# Fitting a minibinder to a ricin B lectin domain

A patch of exposed leucines, isoleucines, prolines and valines offers a binder few charges to pair with. The chemical problem is to cover this nonpolar surface while satisfying the backbone groups among its strands and loops. Here the site belongs to a ricin B lectin domain-containing protein from Streptomyces sp. NRRL F-5755, and the binder is a helical protein of 78 residues.

Target sequence: MTLAFLFRHQKSGLFLGVQGDSKDPSKLTELQGLRPLSGLAAQTWILSSAGAGDVFEAHARNRHSGLYLNVVDYNSEPGAAVEQWNFQDTNRPELAKNFKVWRIEPAGIGSVAVKNRKSGLYLTPRGFNGTEKAVVEQQPLAKEGDPNRDSQLWQLIPVGAGLGDLKAVLGG

Starting binder: MTLKELIKKLKNLGGFKDDDEVLKLLIEAQAEGLKSDNPKEREKIIAKFIVEKFKDGDKDKIFELVTEVIEDHLTYLS

In silico complex, binder last:
């Protein structure tokens, strides 16, 4: 089961993409203005189920590059940048797979927080602000009521196939 | 229905000339609809948001047609 989404940063209205709309591994993710239809694939993330649990867990593959949302160097520390990277790593196959699993956690009406299964940290634009080209990194989830929490919320806007998970995401 | 097919239907109904204009409208409408946790209210919010951006025509008639297209799309969004 696969679904394709834009990840819209709720606070800024900007979208998760890859620097330069690159197809290359190791390129960092960033906040971007919405691409035209001809370039929309570069901001489209195909989610496929990657685990069993009480919260949706998925690998997120960029439709343009075919590469996966990952934390640079499999780093568990706050502030590590989020990139696109190869799915497999023959030297560290289990670590590589686990760092590409993202938990989609409900975080209010129509919003989600996106947690890396391995690090336990959340998809966050650097500095907790929403400007074009801000690098997206991982950070601890700010507590309820903290203004920084708003910068860690995302809207998954469907733009692809896969009906069952779409209803679950939209609350239907 | 695919995203491209939906964009074509909305473009025809609204008289828009630019696929990217319709794309932006659809994305903004869906984001507005996400502010409701009731699936049927979400569909109505999306349809109303889209119809309010139509450049001319009978808005009640356009709302009816857009609602049919959006209901189909939201059930089987590709």
């Amino acid at each position: 089961m696969t679904l394709a989404f834009l990840f819209r940063h709720q606070k800024s209205g900007l979208f998760l993409g890859v620097q330069g709309d690159s197809k290359d591994p190791s390129k960092l993710t960033e906040l971007q203005g919405l691409r035209p239809l001809s370039g929309l694939a570069a901001q489209t993330w195909i989610l496929s189920s990657a685990g069993a649990g009480d919260v949706f867990e998925a690998h997120a593959r960029n439709r343009h590059s075919g590469l996966y949302l990952n934390v640079v160097d499999y780093n568990s520390e706050p502030g590590a940048a989020v990139e696109q990277w190869n799915f497999q790593d023959t030297n560290r196959p289990e670590l590589a797979k686990n760092f590409k699993v993202w938990r989609i956690e409900p975080a209010g009406i129509g919003s989600v927080a996106v947690k890396n299964r391995k690090s336990g940290l959340y998809l966050t634009p650097r500095g907790f602000n929403g400007t074009e080209k801000a690098v997206v990194e991982q950070q601890p989830l700010a507590k309820e009521g903290d203004p920084n929490r708003d910068s860690q919320l995302w809207q998954l806007i469907p733009v692809g196939a896969g009906l069952g998970d779409l209803k679950a995401v939209l609350g239907g | 229905m695919t995203l491209k097919e939906l964009i074509k239907k909305l473009k025809n109904l609204g008289g828009f000339k630019d696929d990217d204009e319709v794309l932006k409208l659809l994305i903004e409408a869906q984001a507005e609809g996400l502010k409701s946790d009731n699936p049927k209210e979400r569909e109505k919010i999306i349809a109303k948001f889209i119809v309010e951006k139509f450049k001319d025509g009978d808005k009640d008639k356009i709302f009816e047609l857009v609602t049919e297209v959006i209901e189909d799309h939201l059930t089987y969004l590709s």

All structures and changes in binding described here are computed, with none measured by experiment.

The binder's second helix makes most of the initial contacts, including hydrogen bonds from Asp20 and Gln30 to the backbone of target Leu37 and Pro158, respectively. Each candidate carries mutations in the binder and is compared with the running best, initially the starting design.

## I27F

I27F is computed to be strongly unfavorable. Binder Ile27 nestles among target Leu6, Phe15, Leu34 and Ile157, whereas the phenylalanine variant cannot be placed reliably on the target. The ring is nonpolar too, but may be too bulky for this space.

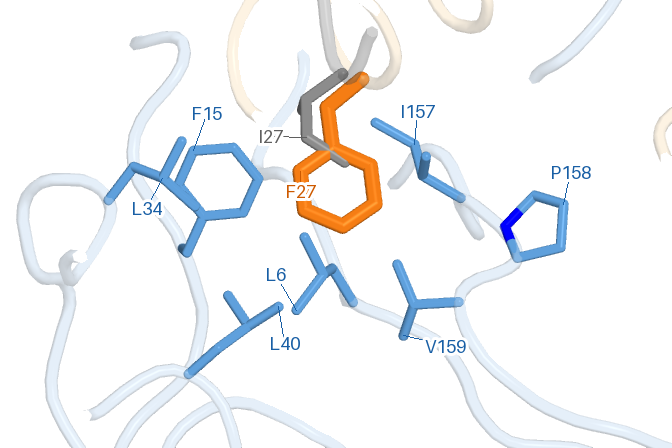
I27F overlaid on the earlier pose near target Leu6, Phe15, Leu34 and Ile157, with the old side chain gray, the new one orange and target residues blue. Throughout, dashed lines are the polar contacts of just the one model drawn; the description keeps to bonds found in a majority of the models.

## D20N, K24N and L34E

With D20N, K24N and L34E, the modelled interface deteriorates sharply, and no dependable pose remains. Originally, binder Asp20 bonds to target Leu37, binder Lys24 touches target Leu34, and binder Leu34 shares a backbone hydrogen bond with target Gly110. Changing the charge at all three positions could disturb any of these contacts.

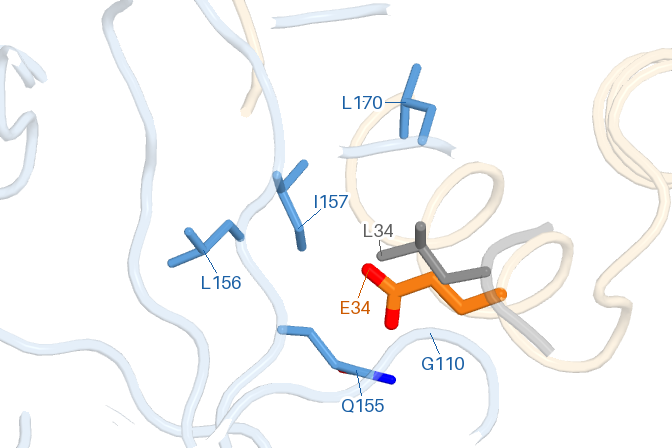
L34E overlaid on the earlier pose near target Gly110, Gln155 and Ile157.

## L23K

L23K is computed to be highly unfavorable. Binder Leu23 lies against target Leu37 and Leu40; with lysine, the binding position becomes uncertain. Burying a charge between leucines probably costs hydration without supplying a partner in return.

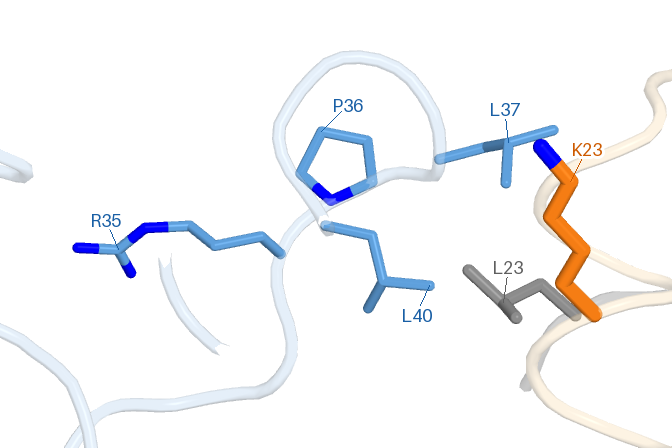
L23K overlaid on the earlier pose beside target Leu37 and Leu40.

## I27S, P39F and R42L

The modelled interface deteriorates greatly under I27S, P39F and R42L, leaving no credible pose. Binder Pro39 and Arg42 have no stable target contacts to lose. Suspicion therefore falls on small, polar Ser27, which would leave a hydrophobic cluster unfilled, although its effect is not isolated.

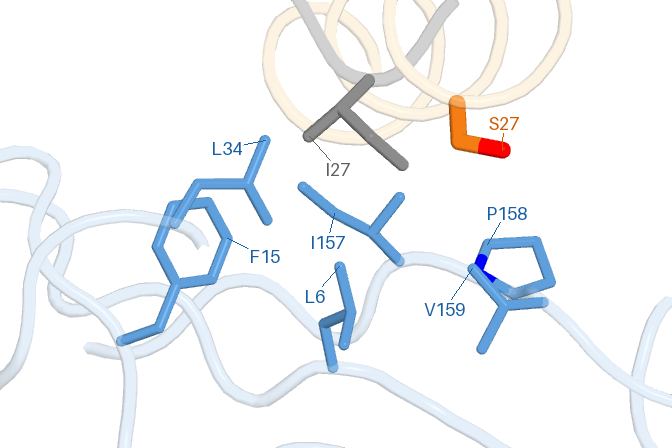
I27S overlaid on the earlier pose among target Leu6, Phe15, Leu34 and Ile157.

## L23A, K35E and S78H

Together, L23A, K35E and S78H are computed to be unfavorable. The new pose is unreliable. Beforehand, binder Lys35 only grazes target Ile109 and binder Ser78 has no lasting partner, so shortening Leu23 to alanine is a plausible, unproven cause.

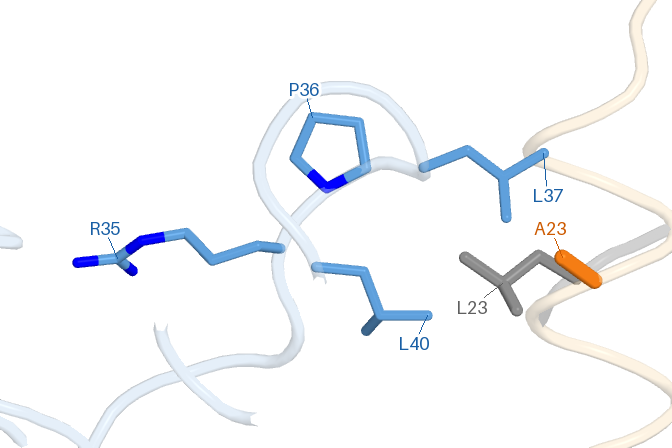
L23A beside target Pro36, Leu37 and Leu40.

## D37K

With D37K, the modelled interface improves. Binder Asp37, in a loop, only brushes target Ile109, but lysine rests against it as the pose shifts. Its methylene chain probably offers nonpolar contact while its charged tip stays in water. This candidate becomes the running best.

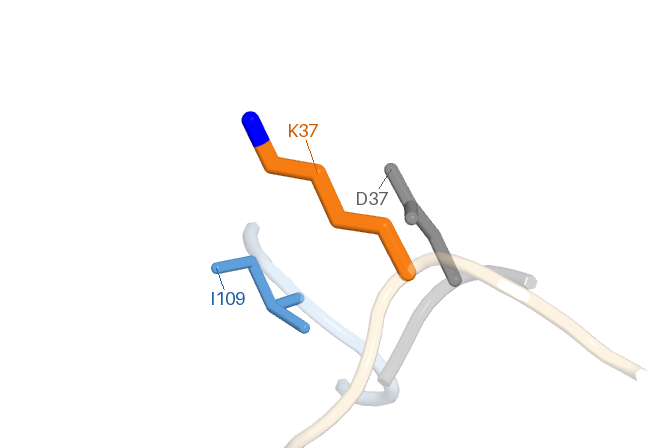
D37K next to target Ile109.

## K4V, A31D and Y76W

The combination K4V, A31D and Y76W is computed to be very unfavorable and yields no trustworthy pose. Binder Lys4 and Tyr76 previously just skim target Leu37 and Leu166, respectively. Binder Ala31 sits against target Arg8, with a backbone hydrogen bond to target Gln155. Aspartate might pair with arginine, but might equally crowd this close approach.

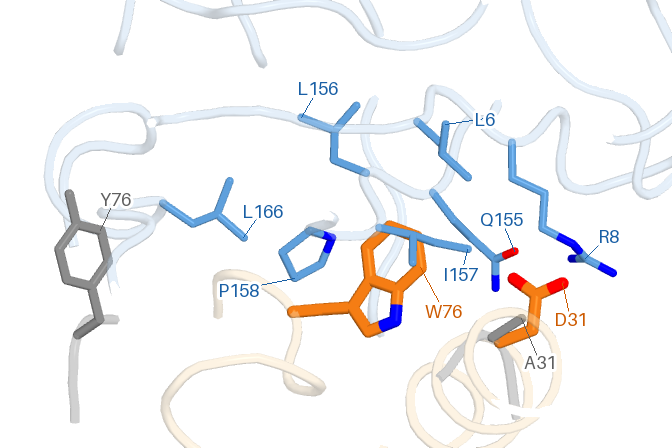
Y76W and A31D overlaid on the earlier pose near target Arg8, Gln155 and Leu166.

## L3F, A31F and Y76M

L3F, A31F and Y76M make the modelled interface deteriorate severely. Binder Leu3 and Tyr76 have only glancing contacts beforehand, and the variant has no convincing pose. A ring replacing binder Ala31 could obstruct the approach to target Arg8 and Gln155, but the three effects cannot be separated.

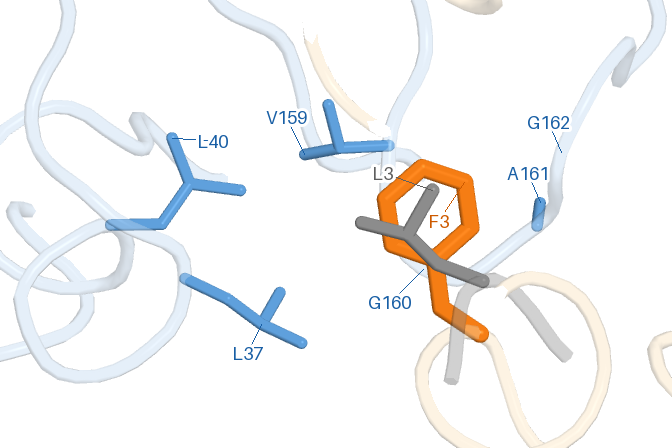
L3F near target Leu37, Leu40 and Val159.

## D72K

D72K alone is computed to be strongly unfavorable. Neither residue at this position in the binder's fourth helix holds a target contact, yet the pose moves and binder Leu34 loses its contact with target Gln155. Local contacts do not explain so large a penalty.

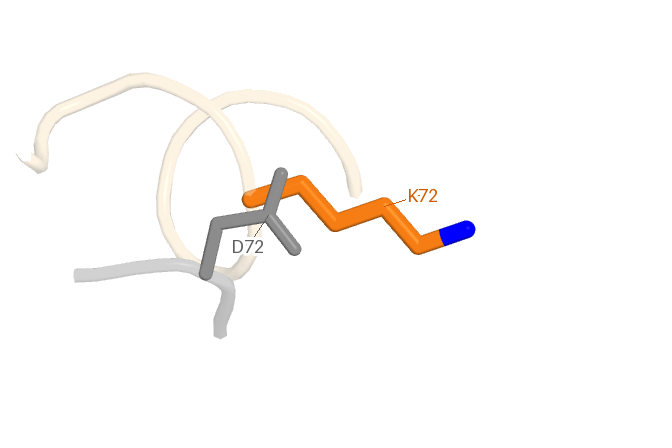
D72K with the old binder overlaid on the new pose and no target residue near enough to draw.

## L23V, L34I and K37R

The modelled interface deteriorates markedly with L23V, L34I and K37R, and the pose becomes indeterminate. The original residues contact target Leu37 and Leu40, Gly110 and Gln155, and Ile109, respectively. Each mutation preserves chemical class, but altered branching and reach may spoil the fit.

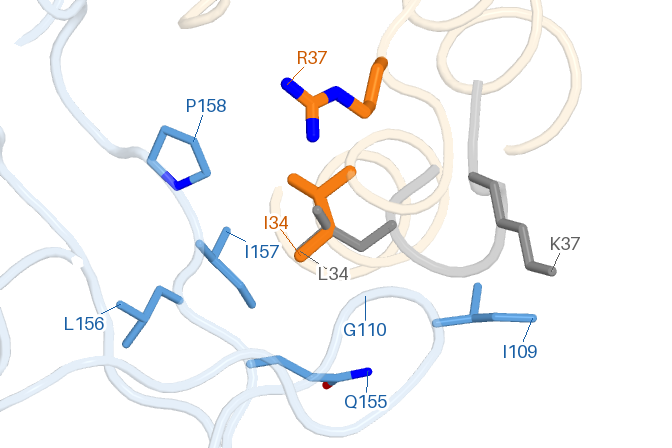
L34I and K37R near target Ile109, Gly110 and Gln155.

## L23V

On its own, L23V is computed to be unfavorable. Binder Val23 still reaches target Leu37 but no longer Leu40, and in the shifted pose binder Leu34 leaves target Gln155. Leucine's extra length appears necessary to span both target leucines.

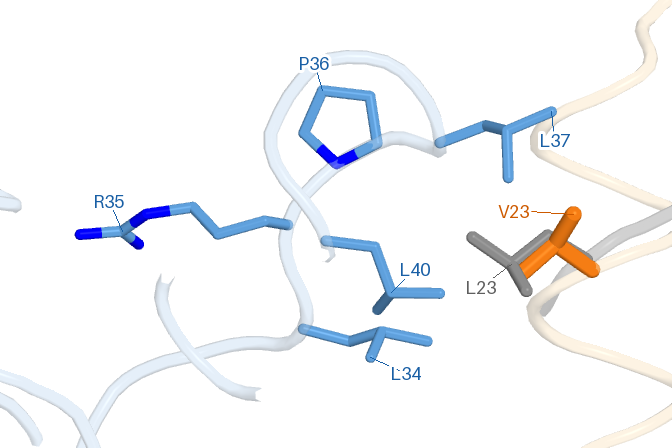
L23V beside target Leu37 and Leu40.

## S78I

The modelled interface improves with S78I. The binder's terminal serine has no persistent contact, whereas isoleucine settles against target Gly110 and Ser111 in an adjusted pose. A nonpolar side chain likely helps anchor the tail. S78I joins D37K in the running best.

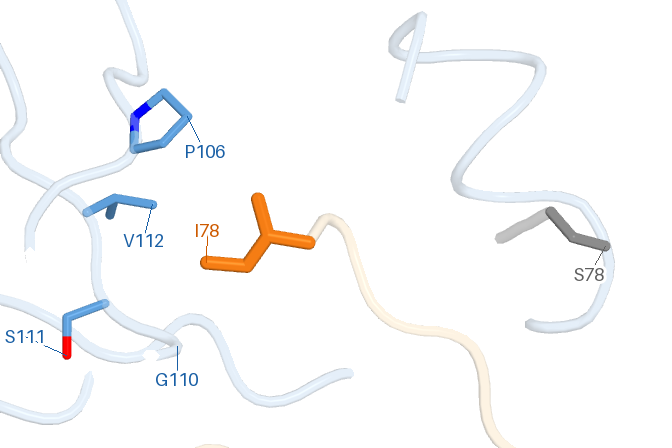
S78I near target Gly110, Ser111 and Val112, with the old binder overlaid on the new pose.

## I78F

I78F is computed to be unfavorable. The pose changes, and binder Phe78 trades the contacts with target Gly110 and Ser111 for marginal ones with target Leu156 and Leu170. Shape seems to matter here as well as hydrophobicity.

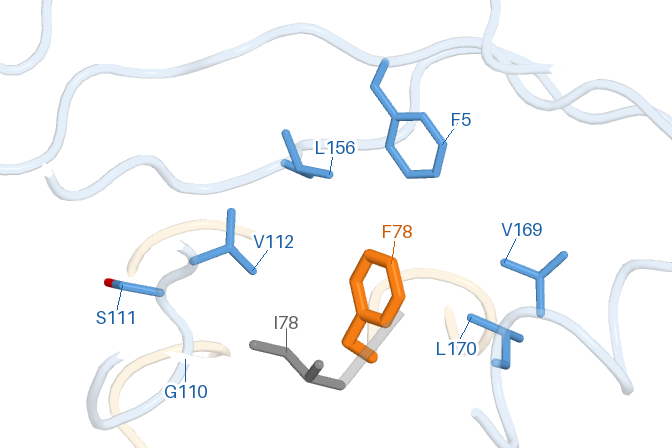
I78F near target Gly110, Ser111, Leu156 and Leu170.

## L3F, N38S and D72K

When L3F, N38S and D72K are combined, the modelled interface improves. Binder Phe3 keeps leucine's contact with target Val159, while binder positions 38 and 72 still have no regular partner. Elsewhere, binder Leu23 gains target Pro36, binder Leu74 gains target Pro158, and binder Thr75 gains target Leu3, although binder Lys24 loses target Leu34.

No single mutation can take the credit. L3F and D72K each appeared in an unfavorable candidate earlier, suggesting that their effects depend on the surrounding sequence. All three pass into the running best.

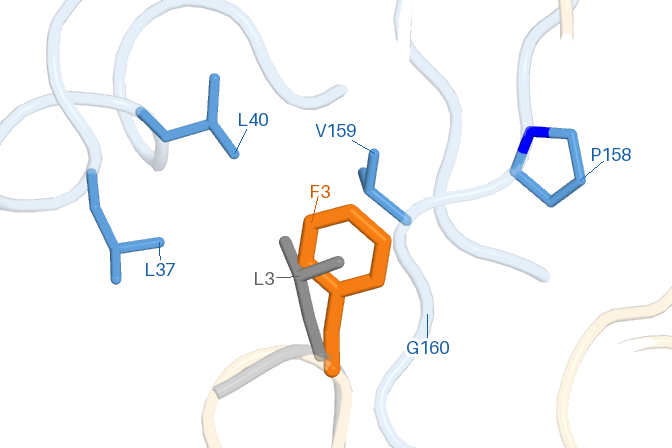
L3F near target Leu37, Leu40 and Val159.

## L23A, L77N and I78V

L23A, L77N and I78V are computed to be unfavorable as a set. Where binder Leu23 spans target Leu34, Pro36, Leu37 and Leu40, alanine retains only Leu37. Binder position 77 loses target Phe5 and Phe56, and position 78 loses target Gly110, Ser111 and Val112.

The shifted pose also separates binder Thr75 from target Leu3. Renewed contacts from binder Lys24 and Lys37 to target Leu34 and Ile109, respectively, apparently cannot offset the lost nonpolar packing.

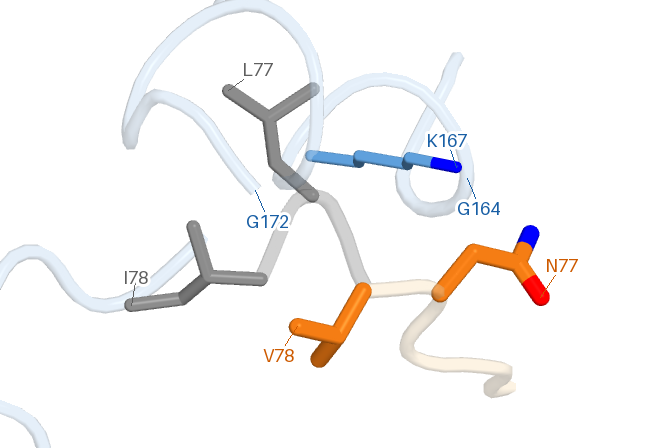
I78V and L77N near target Gly164, Lys167 and Gly172, with the old binder overlaid on the new pose.

## H73M

With H73M, the modelled interface deteriorates steeply. Binder His73 lightly touches target Gly160 and Gly162, while methionine reaches target Pro158. As the pose shifts, binder Lys37 regains target Ile109, but binder Leu74 and Tyr76 lose Pro158 and binder Thr75 loses target Leu3. Methionine seems to win its contact by displacing its neighbors.

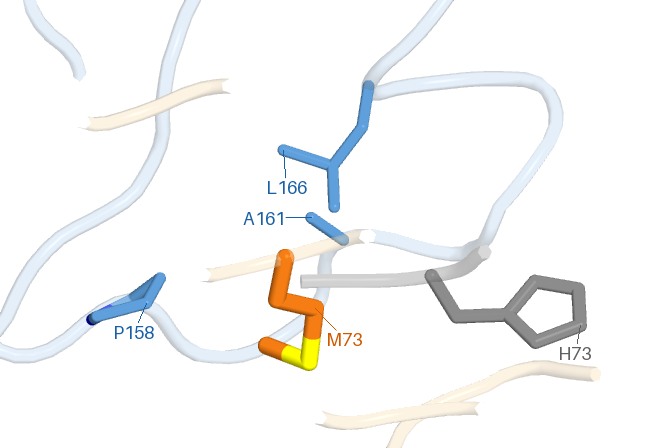
H73M near target Pro158 and Ala161, with the old binder overlaid on the new pose.

## L23K, Q30I and L34R

The set L23K, Q30I and L34R is computed to be deeply unfavorable, with no reliable pose. Lys23 repeats a mutation that was damaging alone. In addition, isoleucine cannot make binder Gln30's side-chain hydrogen bond to target Pro158, and arginine adds charge where binder Leu34 meets target Gln155.

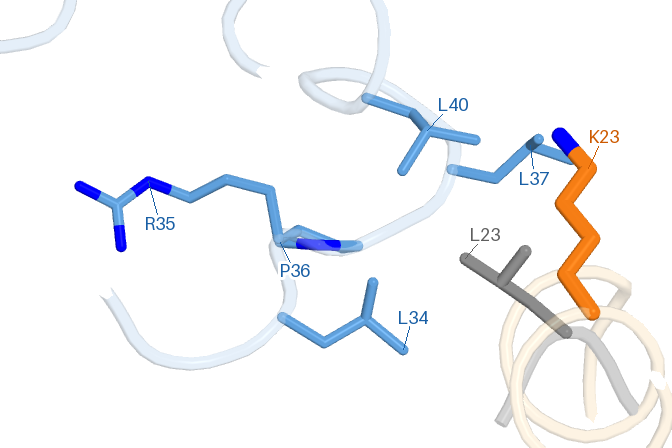
L23K overlaid on the earlier pose among target Leu34, Pro36, Leu37 and Leu40.

## The resulting design

The best design overall carries L3F, D37K, N38S, D72K and S78I. Its interface is modelled with confidence, and its predicted binding is far better than that of the starting design.

Final binder: MTFKELIKKLKNLGGFKDDDEVLKLLIEAQAEGLKSKSPKEREKIIAKFIVEKFKDGDKDKIFELVTEVIEKHLTYLI

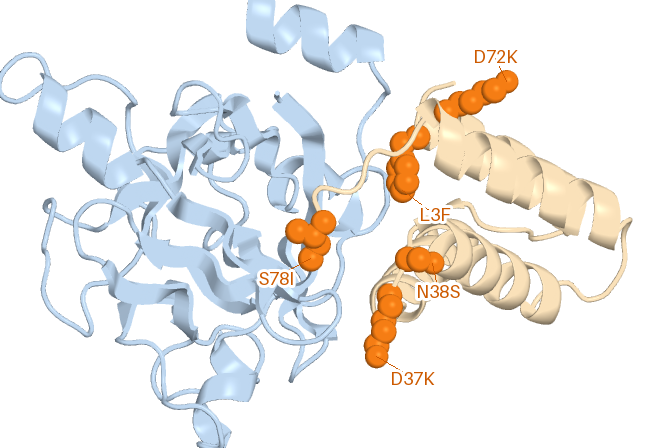
The final complex, with the target pale blue, the binder pale orange and side chains that differ from the start as orange spheres.

## What this target wants from a binder

The predictions favor closely fitted aliphatic side chains on the binder's second helix: Leu23 across target Leu34, Pro36, Leu37 and Leu40, and Ile27 among target Leu6, Phe15, Leu34 and Ile157. Around them, binder Asp20 and Gln30 hydrogen-bond to the target backbone, small Ala31 approaches target Arg8, and binder Leu34 meets target Gln155. These four were changed only in combinations, so their individual requirements are less certain.

The predictions also favor a largely nonpolar tail, with binder Leu74 and Tyr76 on target Pro158, binder Leu77 on target Phe5 and Phe56, and binder Ile78 along target Gly110 to Val112. Lysine is preferred to aspartate at binder position 37, although its contact with target Ile109 does not persist in the final model.

They argue against charge or a shorter side chain at binder position 23, phenylalanine at 27 or 78, and methionine at 73. Added hydrophobic surface appears useful only when it fits without dislodging the contacts around it.